Nanobody design against ribonuclease VapC

A phenylalanine at the end of a helix, beside an arginine-bearing loop, marks this site on the bacterial ribonuclease VapC. Neighbouring helices add a tyrosine, leucines and several acidic residues. The binder is a nanobody, and both chains are numbered sequentially. All structures here are predictions, and the outcomes are computed from their interfaces rather than measured.

Target: MSDVLVDTSVWLEFFRVRDSPYAAALDQLLEEERVCTSNLIKAEIIPGARTPRQFRELKDYFDALPLAKEPTSLWEEIIDVQFRLKRMGINGISIPDLMIAVVANAAGKAIFTKDNDFRLIQRGLPVTLLEHPT

Starting nanobody: QVQLQESGGGLVQAGGSLRLSCAASGTISSIPSMGWYRQAPGKERELVASIRSGISTKYADSVKGRFTISRDNAKNTVYLQMNSLKPEDTAVYYCAVLDLRGILSGESREYWGQGTQVTVSS

In silico complex, binder last:
Amino acid sequence: MSDVLVDTSVWLEFFRVRDSPYAAALDQLLEEERVCTSNLIKAEIIPGARTPRQFRELKDYFDALPLAKEPTSLWEEIIDVQFRLKRMGINGISIPDLMIAVVANAAGKAIFTKDNDFRLIQRGLPVTLLEHPT
Amino acid sequence: QVQLQESGGGLVQAGGSLRLSCAASGTISSIPSMGWYRQAPGKERELVASIRSGISTKYADSVKGRFTISRDNAKNTVYLQMNSLKPEDTAVYYCAVLDLRGILSGESREYWGQGTQVTVSS
Repeated sequence: MSDVLVDTSVWLEFFRVRDSPYAAALDQLLEEERVCTSNLIKAEIIPGARTPRQFRELKDYFDALPLAKEPTSLWEEIIDVQFRLKRMGINGISIPDLMIAVVANAAGKAIFTKDNDFRLIQRGLPVTLLEHPT
Repeated sequence: QVQLQESGGGLVQAGGSLRLSCAASGTISSIPSMGWYRQAPGKERELVASIRSGISTKYADSVKGRFTISRDNAKNTVYLQMNSLKPEDTAVYYCAVLDLRGILSGESREYWGQGTQVTVSS
């Protein structure tokens, strides 16, 4: 079951660095068929291809992954979460990070990320983070 | 590291069929595309068929309608069903994959098997 939404930070390391702890952890999750993606993550990664062949390879790869879909209430939830975070003194959380968090929360997925901002987001939205990849 | 092992080649009469298999071992989770290439004596290696994520297939014009590529993701194995074989299909057939790790830094790797001989007699 695809219970882990892997965010852009981990995917970029996977595609840019052949050998890293995050890439090894992602490999294990992929072999266990636990990984899903989102439309935002695809949009952030696939255009980074340097050639039409690479573009097609990346696109085909992501198109074969299970998709965690945006809830119909996506934008309302982003607005609400951003306001709650600002009321807590947490400023500067990006809209893309909130989109990932809202999608993961709505789909019941844990987030695998290198981005520490998700710890802050967690204070305003009950997302689960995959803590210690092994 | 990826290792590829081809099997299923051999001698067959024109009009016959063969099924090639390519089993991949090692870490292949980053590999969306597996394919078959062939090289006849004195000729350059050419793409025969490729399959991407089990959905998108591509075939050389010379084999369309006769060859079918398929993939068993659970076994990390790609198959090439070759029907209506012709003497012109005689070649060493190679399985190949592209590893996506490092693709955005230009360090992606291609992995090739040792090849399996297909000989079609008239």

Each design changes the template, meaning the best nanobody so far, and is compared with it.

Problem. Ser105 in CDR3 lies against target Arg16 and hydrogen bonds to its backbone. What does Ser105Ala do?

Solution. The ranking holds level, and the template stays. Alanine only grazes target Phe15 and Arg16, so the serine's hydrogen bond appears dispensable.

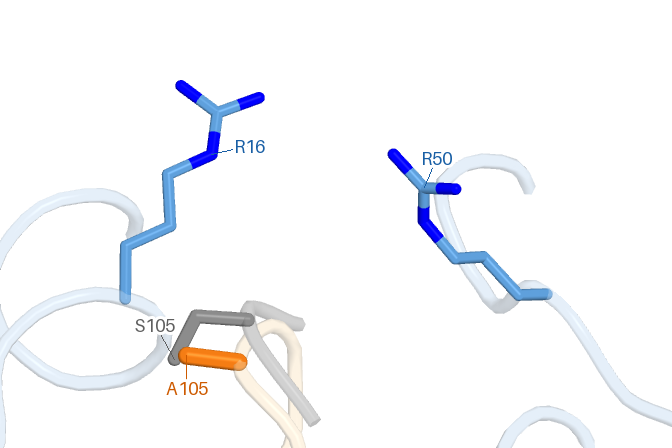
Ser105Ala near target Arg16 and Arg50, with the old side chain gray, the new one orange and target residues blue. The close-ups each come from a single predicted structure, whose polar contacts are dashed; the discussion ignores those that don't recur across predictions.

Problem. Glu107 in CDR3 only brushes target Arg18. How does the shorter acid of Glu107Asp fare?

Solution. Predicted binding is essentially unchanged, and the template is kept. Aspartate is just as peripheral, so probably little is at stake.

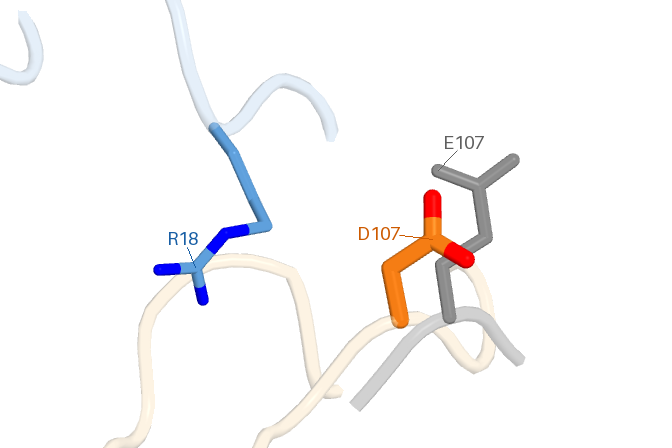
Glu107Asp beside target Arg18.

Problem. Asp99 in CDR3 forms a salt bridge with target Arg18. What follows from Asp99Ser?

Solution. The design ties with the template and is set aside. Serine makes no lasting contact with the target. The bridge may be worth little, as is common when water competes for both charges.

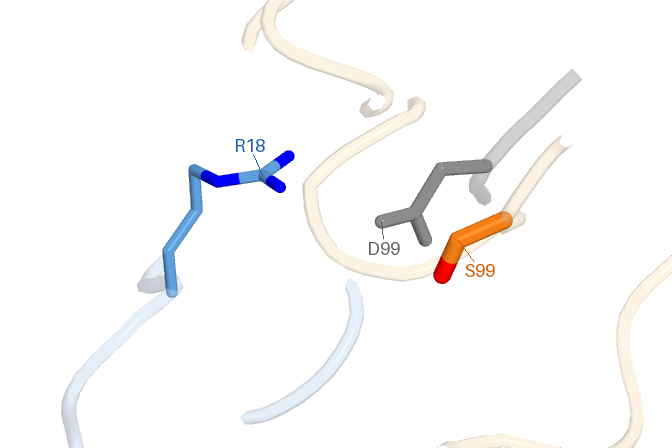
Asp99Ser beside target Arg18.

Problem. Leu98 in CDR3 rests against target Glu57. What is the effect of Leu98Phe?

Solution. It ranks alongside the template, which remains. The ring reaches target Arg53 as well as Glu57, but the extra reach evidently adds little.

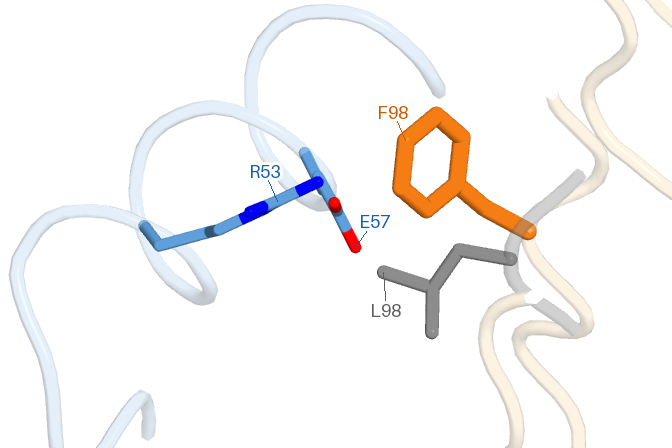
Leu98Phe with target Arg53 and Glu57.

Problem. Arg52 in CDR2 makes a salt bridge with target Asp60. Leu104 in CDR3 touches target Phe15 and Gly48 and shares a backbone hydrogen bond with Phe15. What happens with Arg52Ala plus Leu104Gln?

Solution. The pair ranks worse and is dropped. The nanobody can no longer be placed reliably, so its new contacts are unknown. Losing a charge pair, losing a hydrophobic contact, or both could be responsible.

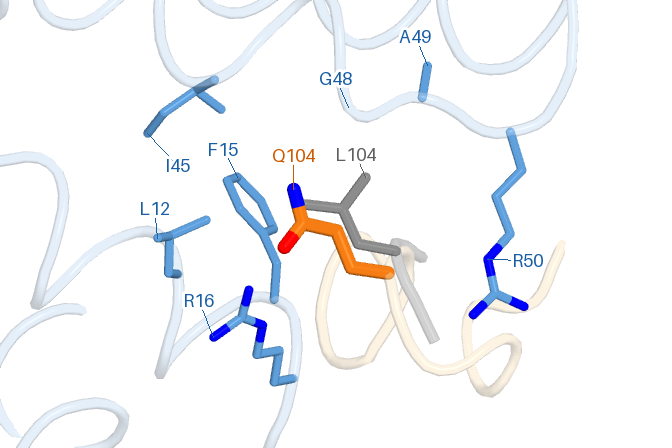
Leu104Gln, one of the paired changes, near target Phe15, Arg16 and Gly48.

Problem. The template retains Asp99 and its bridge to target Arg18. How does the hydrophobic change Asp99Ile compare?

Solution. It makes no appreciable difference and is not kept. Isoleucine finds no stable partner, while binder Glu107 now pairs with Arg18. Together with the serine result, this suggests a tolerant position.

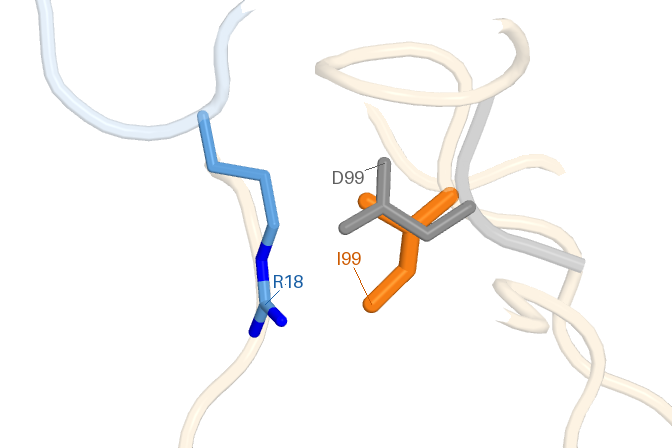
Asp99Ile beside target Arg18.

Problem. Arg109 in CDR3 lies against target Arg18, positive charge near positive charge. What does Arg109Lys do?

Solution. The two rank about equally, so the template stands. Lysine preserves both the contact and the like charge, which probably explains the tie.

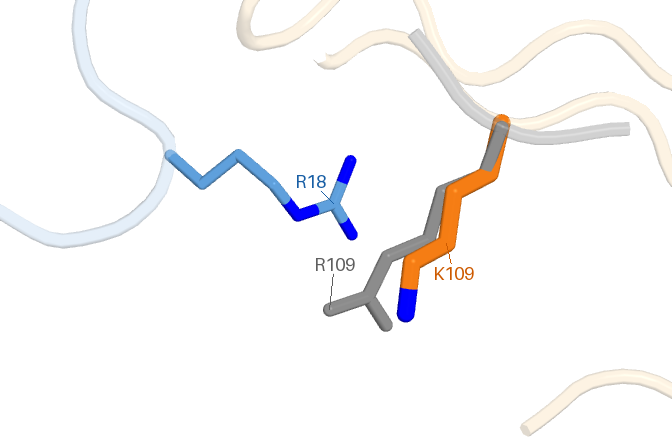
Arg109Lys beside target Arg18.

Problem. Leu98 still leans on target Glu57. What comes of Leu98Tyr?

Solution. This design ranks better and becomes the template. Tyrosine touches target Arg53 and Glu57, and binder Ser30 gains hydrogen bonds to target Asp27, though some CDR3 contacts with target Phe15 lapse. Phenylalanine reached the same pair without benefit, so the hydroxyl presumably matters, perhaps by suiting the charged surroundings. No hydrogen bond from it to the target is seen.

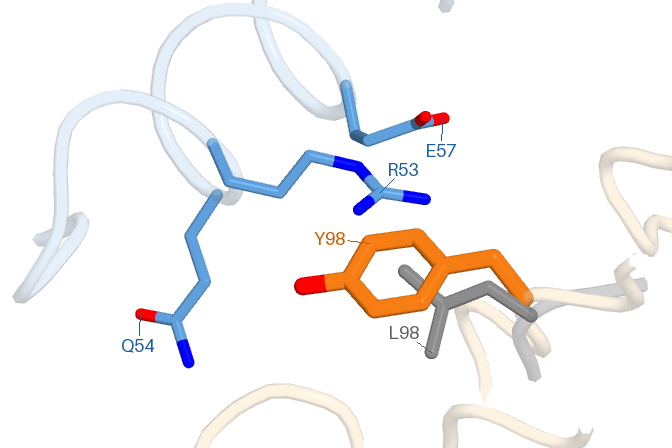
Leu98Tyr with target Arg53, Gln54 and Glu57.

Problem. With Tyr98 in place, Arg109 remains near target Arg18. How does Arg109Lys fare in this setting?

Solution. Here it is predicted to weaken binding and is rejected. Lysine has the same like-charge neighbour, so local contacts do not explain the drop. Binder Ser30 loses some hydrogen bonding to target Asp27, which may reflect a shifted pose.

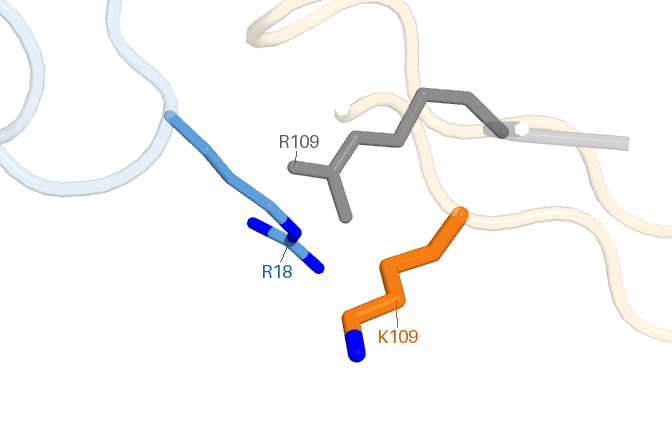
Arg109Lys beside target Arg18, in the Tyr98 template.

Problem. Ser53 in CDR2 has no consistent contact with the target. What does Ser53Leu bring?

Solution. It ranks worse, leaving the template as it is. Leucine reaches target Tyr61, but binder Tyr98 loses touch with target Arg53. The larger side chain may not fit this arrangement without a cost elsewhere.

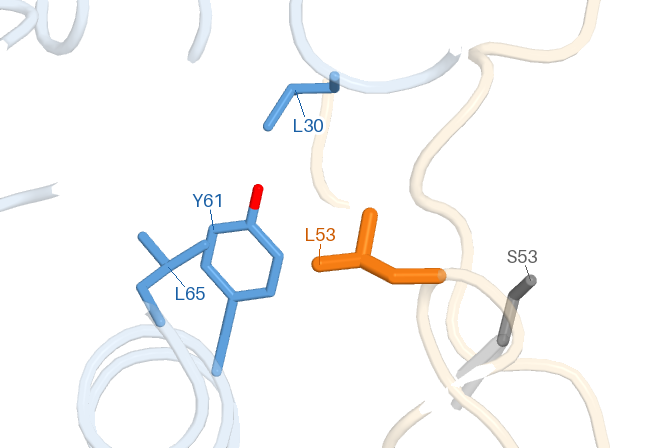
Ser53Leu with target Leu30, Tyr61 and Leu65.

Problem. Binder Arg52 now bridges to target Glu57 and touches target Tyr61, while binder Ser53 remains unengaged. What about Arg52Tyr together with Ser53Leu?

Solution. The pair is predicted to strengthen binding greatly, and both changes enter the template. Tyr52 hydrogen bonds to target Glu57 and Asp60 and lies against Asp60 and Tyr61. Leu53 nestles among target Tyr61, Ala64 and Leu65. Since leucine alone ranked worse, tyrosine may help seat it on this hydrophobic patch. Arg52Tyr is not tested alone, so its own share is unknown.

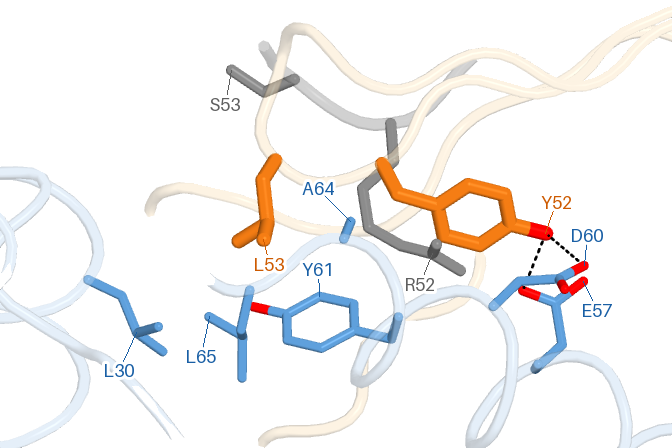
Arg52Tyr and Ser53Leu with target Glu57, Asp60, Tyr61, Ala64 and Leu65.

Problem. Ser29 in CDR1 makes only glancing contact with target Asp27. What is the result of Ser29Gly?

Solution. The design ranks far worse and is discarded. Glycine's contact is equally faint, so direct interactions cannot account for this. Its flexibility may unsettle CDR1, where neighbouring Ser30 loses a hydrogen bond to target Glu31.

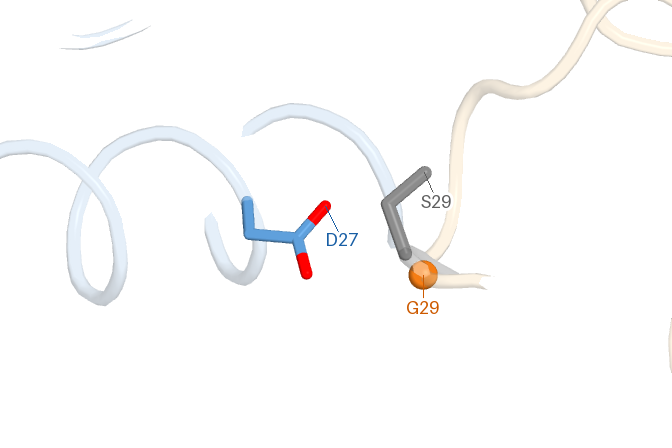
Ser29Gly beside target Asp27.

Problem. Gly102 in CDR3 forms a backbone-to-backbone hydrogen bond with target Phe14. What does Gly102Trp do?

Solution. Predicted binding weakens sharply, and glycine stays. Tryptophan lies against target Arg18, but the backbone bond disappears, as do binder Ser30's bond to target Glu31 and framework Tyr37's to target Arg53. A bulky ring probably disturbs the close approach of the two main chains.

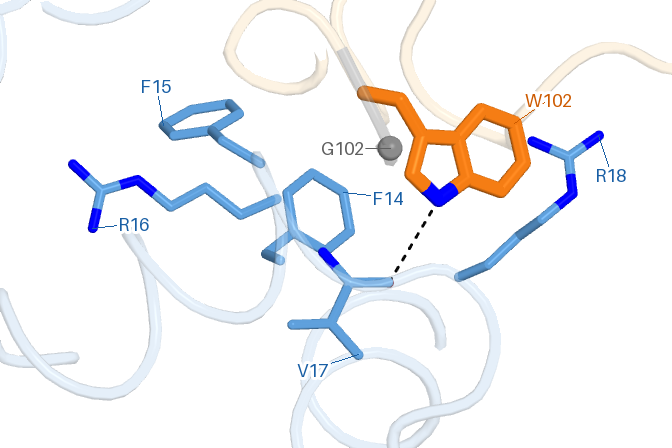
Gly102Trp along target Phe14 through Arg18.

Problem. Binder Thr27 in CDR1 touches target Arg18. How does Thr27Glu compare?

Solution. It ranks better and is carried forward. Glutamate forms a salt bridge with Arg18, plausibly adding charge attraction to a simple contact. Asp99 could give up its bridge to the same arginine at no evident cost, so placement seems to matter as well as charge.

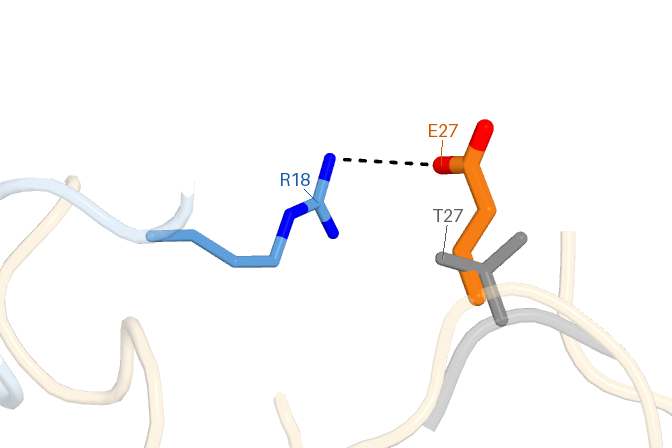
Thr27Glu beside target Arg18.

Problem. Ser30 in CDR1 hydrogen bonds to target Asp27 and Glu31, and Gly102 now bonds to the backbones of target Phe14 and Phe15. What follows from Ser30Arg with Gly102Trp?

Solution. The combination ranks far worse, and neither change is kept. Arg30 forms a salt bridge with Glu31. Trp102 keeps the Phe14 bond and contacts target Val17 and Arg18, but loses the Phe15 bond. Tryptophan is the likelier cause, given its earlier result alone, and the arginine's own effect is unresolved.

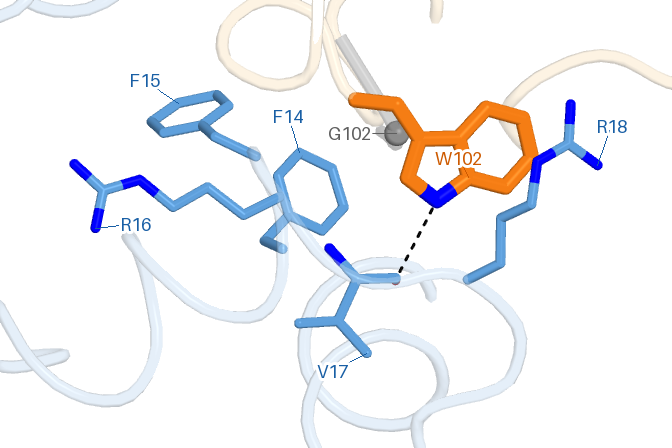
Gly102Trp, one of the paired changes, along target Phe14 through Arg18.

Problem. Ile103 in CDR3 sits against target Phe15 and hydrogen bonds to it through the backbone. What does Ile103Leu do?

Solution. Predicted binding hardly moves, and the template is retained. Leucine keeps both interactions and also reaches target Gln54 and Leu58, while binder Gly102 loses its bond to Phe15. Either hydrophobic shape seems to serve.

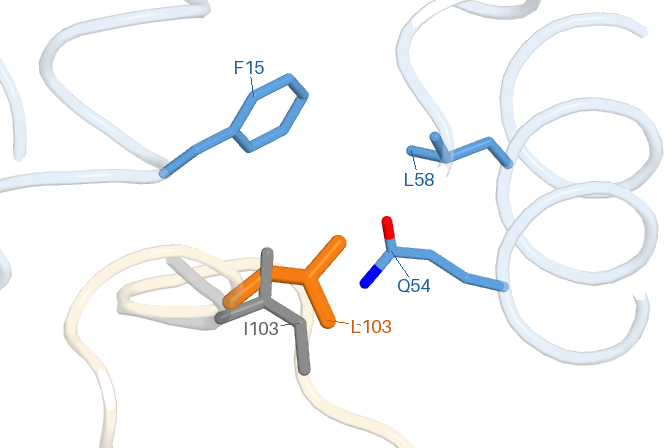
Ile103Leu with target Phe15, Gln54 and Leu58.

The best design overall carries Thr27Glu, Arg52Tyr, Ser53Leu and Leu98Tyr. It ranks far better than the starting nanobody, and its interface is predicted with confidence.

Final nanobody: QVQLQESGGGLVQAGGSLRLSCAASGEISSIPSMGWYRQAPGKERELVASIYLGISTKYADSVKGRFTISRDNAKNTVYLQMNSLKPEDTAVYYCAVYDLRGILSGESREYWGQGTQVTVSS

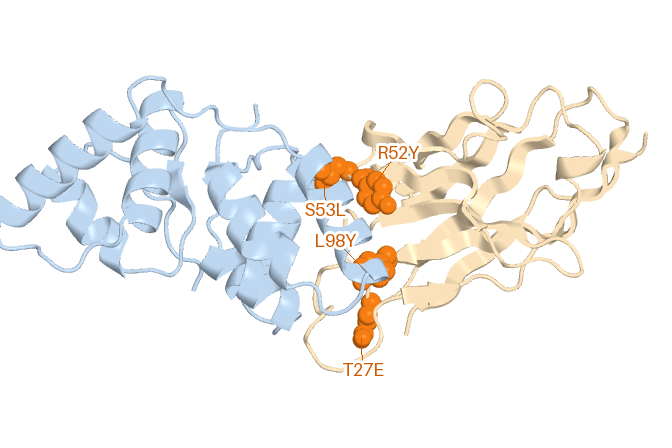
The final complex, with the target pale blue, the binder pale orange and side chains that differ from the start as orange spheres.

The predictions favor a CDR3 whose backbone, at Gly102, Ile103 and Leu104, bonds to the target's main chain at Phe14 and Phe15. Hydrophobic side chains at binder positions 100, 103 and 104 surround Phe15, and binder Arg101 pairs with target Asp27, although positions 100 and 101 are never varied.

In CDR2, they favor Tyr52 and Leu53 together, offering hydrogen bonding to target Glu57 and hydrophobic cover for target Tyr61, Ala64 and Leu65. They also favor tyrosine at binder position 98 beside Glu57, and glutamate at binder position 27 facing target Arg18, with binder Ser30 bonding to target Asp27 and Glu31.

Binder positions 99, 105 and 107 tolerate the changes tried in the starting template. The predictions argue against tryptophan at 102, glycine at 29, Leu53 while Arg52 remains, Lys109 alongside Tyr98, and the pairing of Ala52 with Gln104.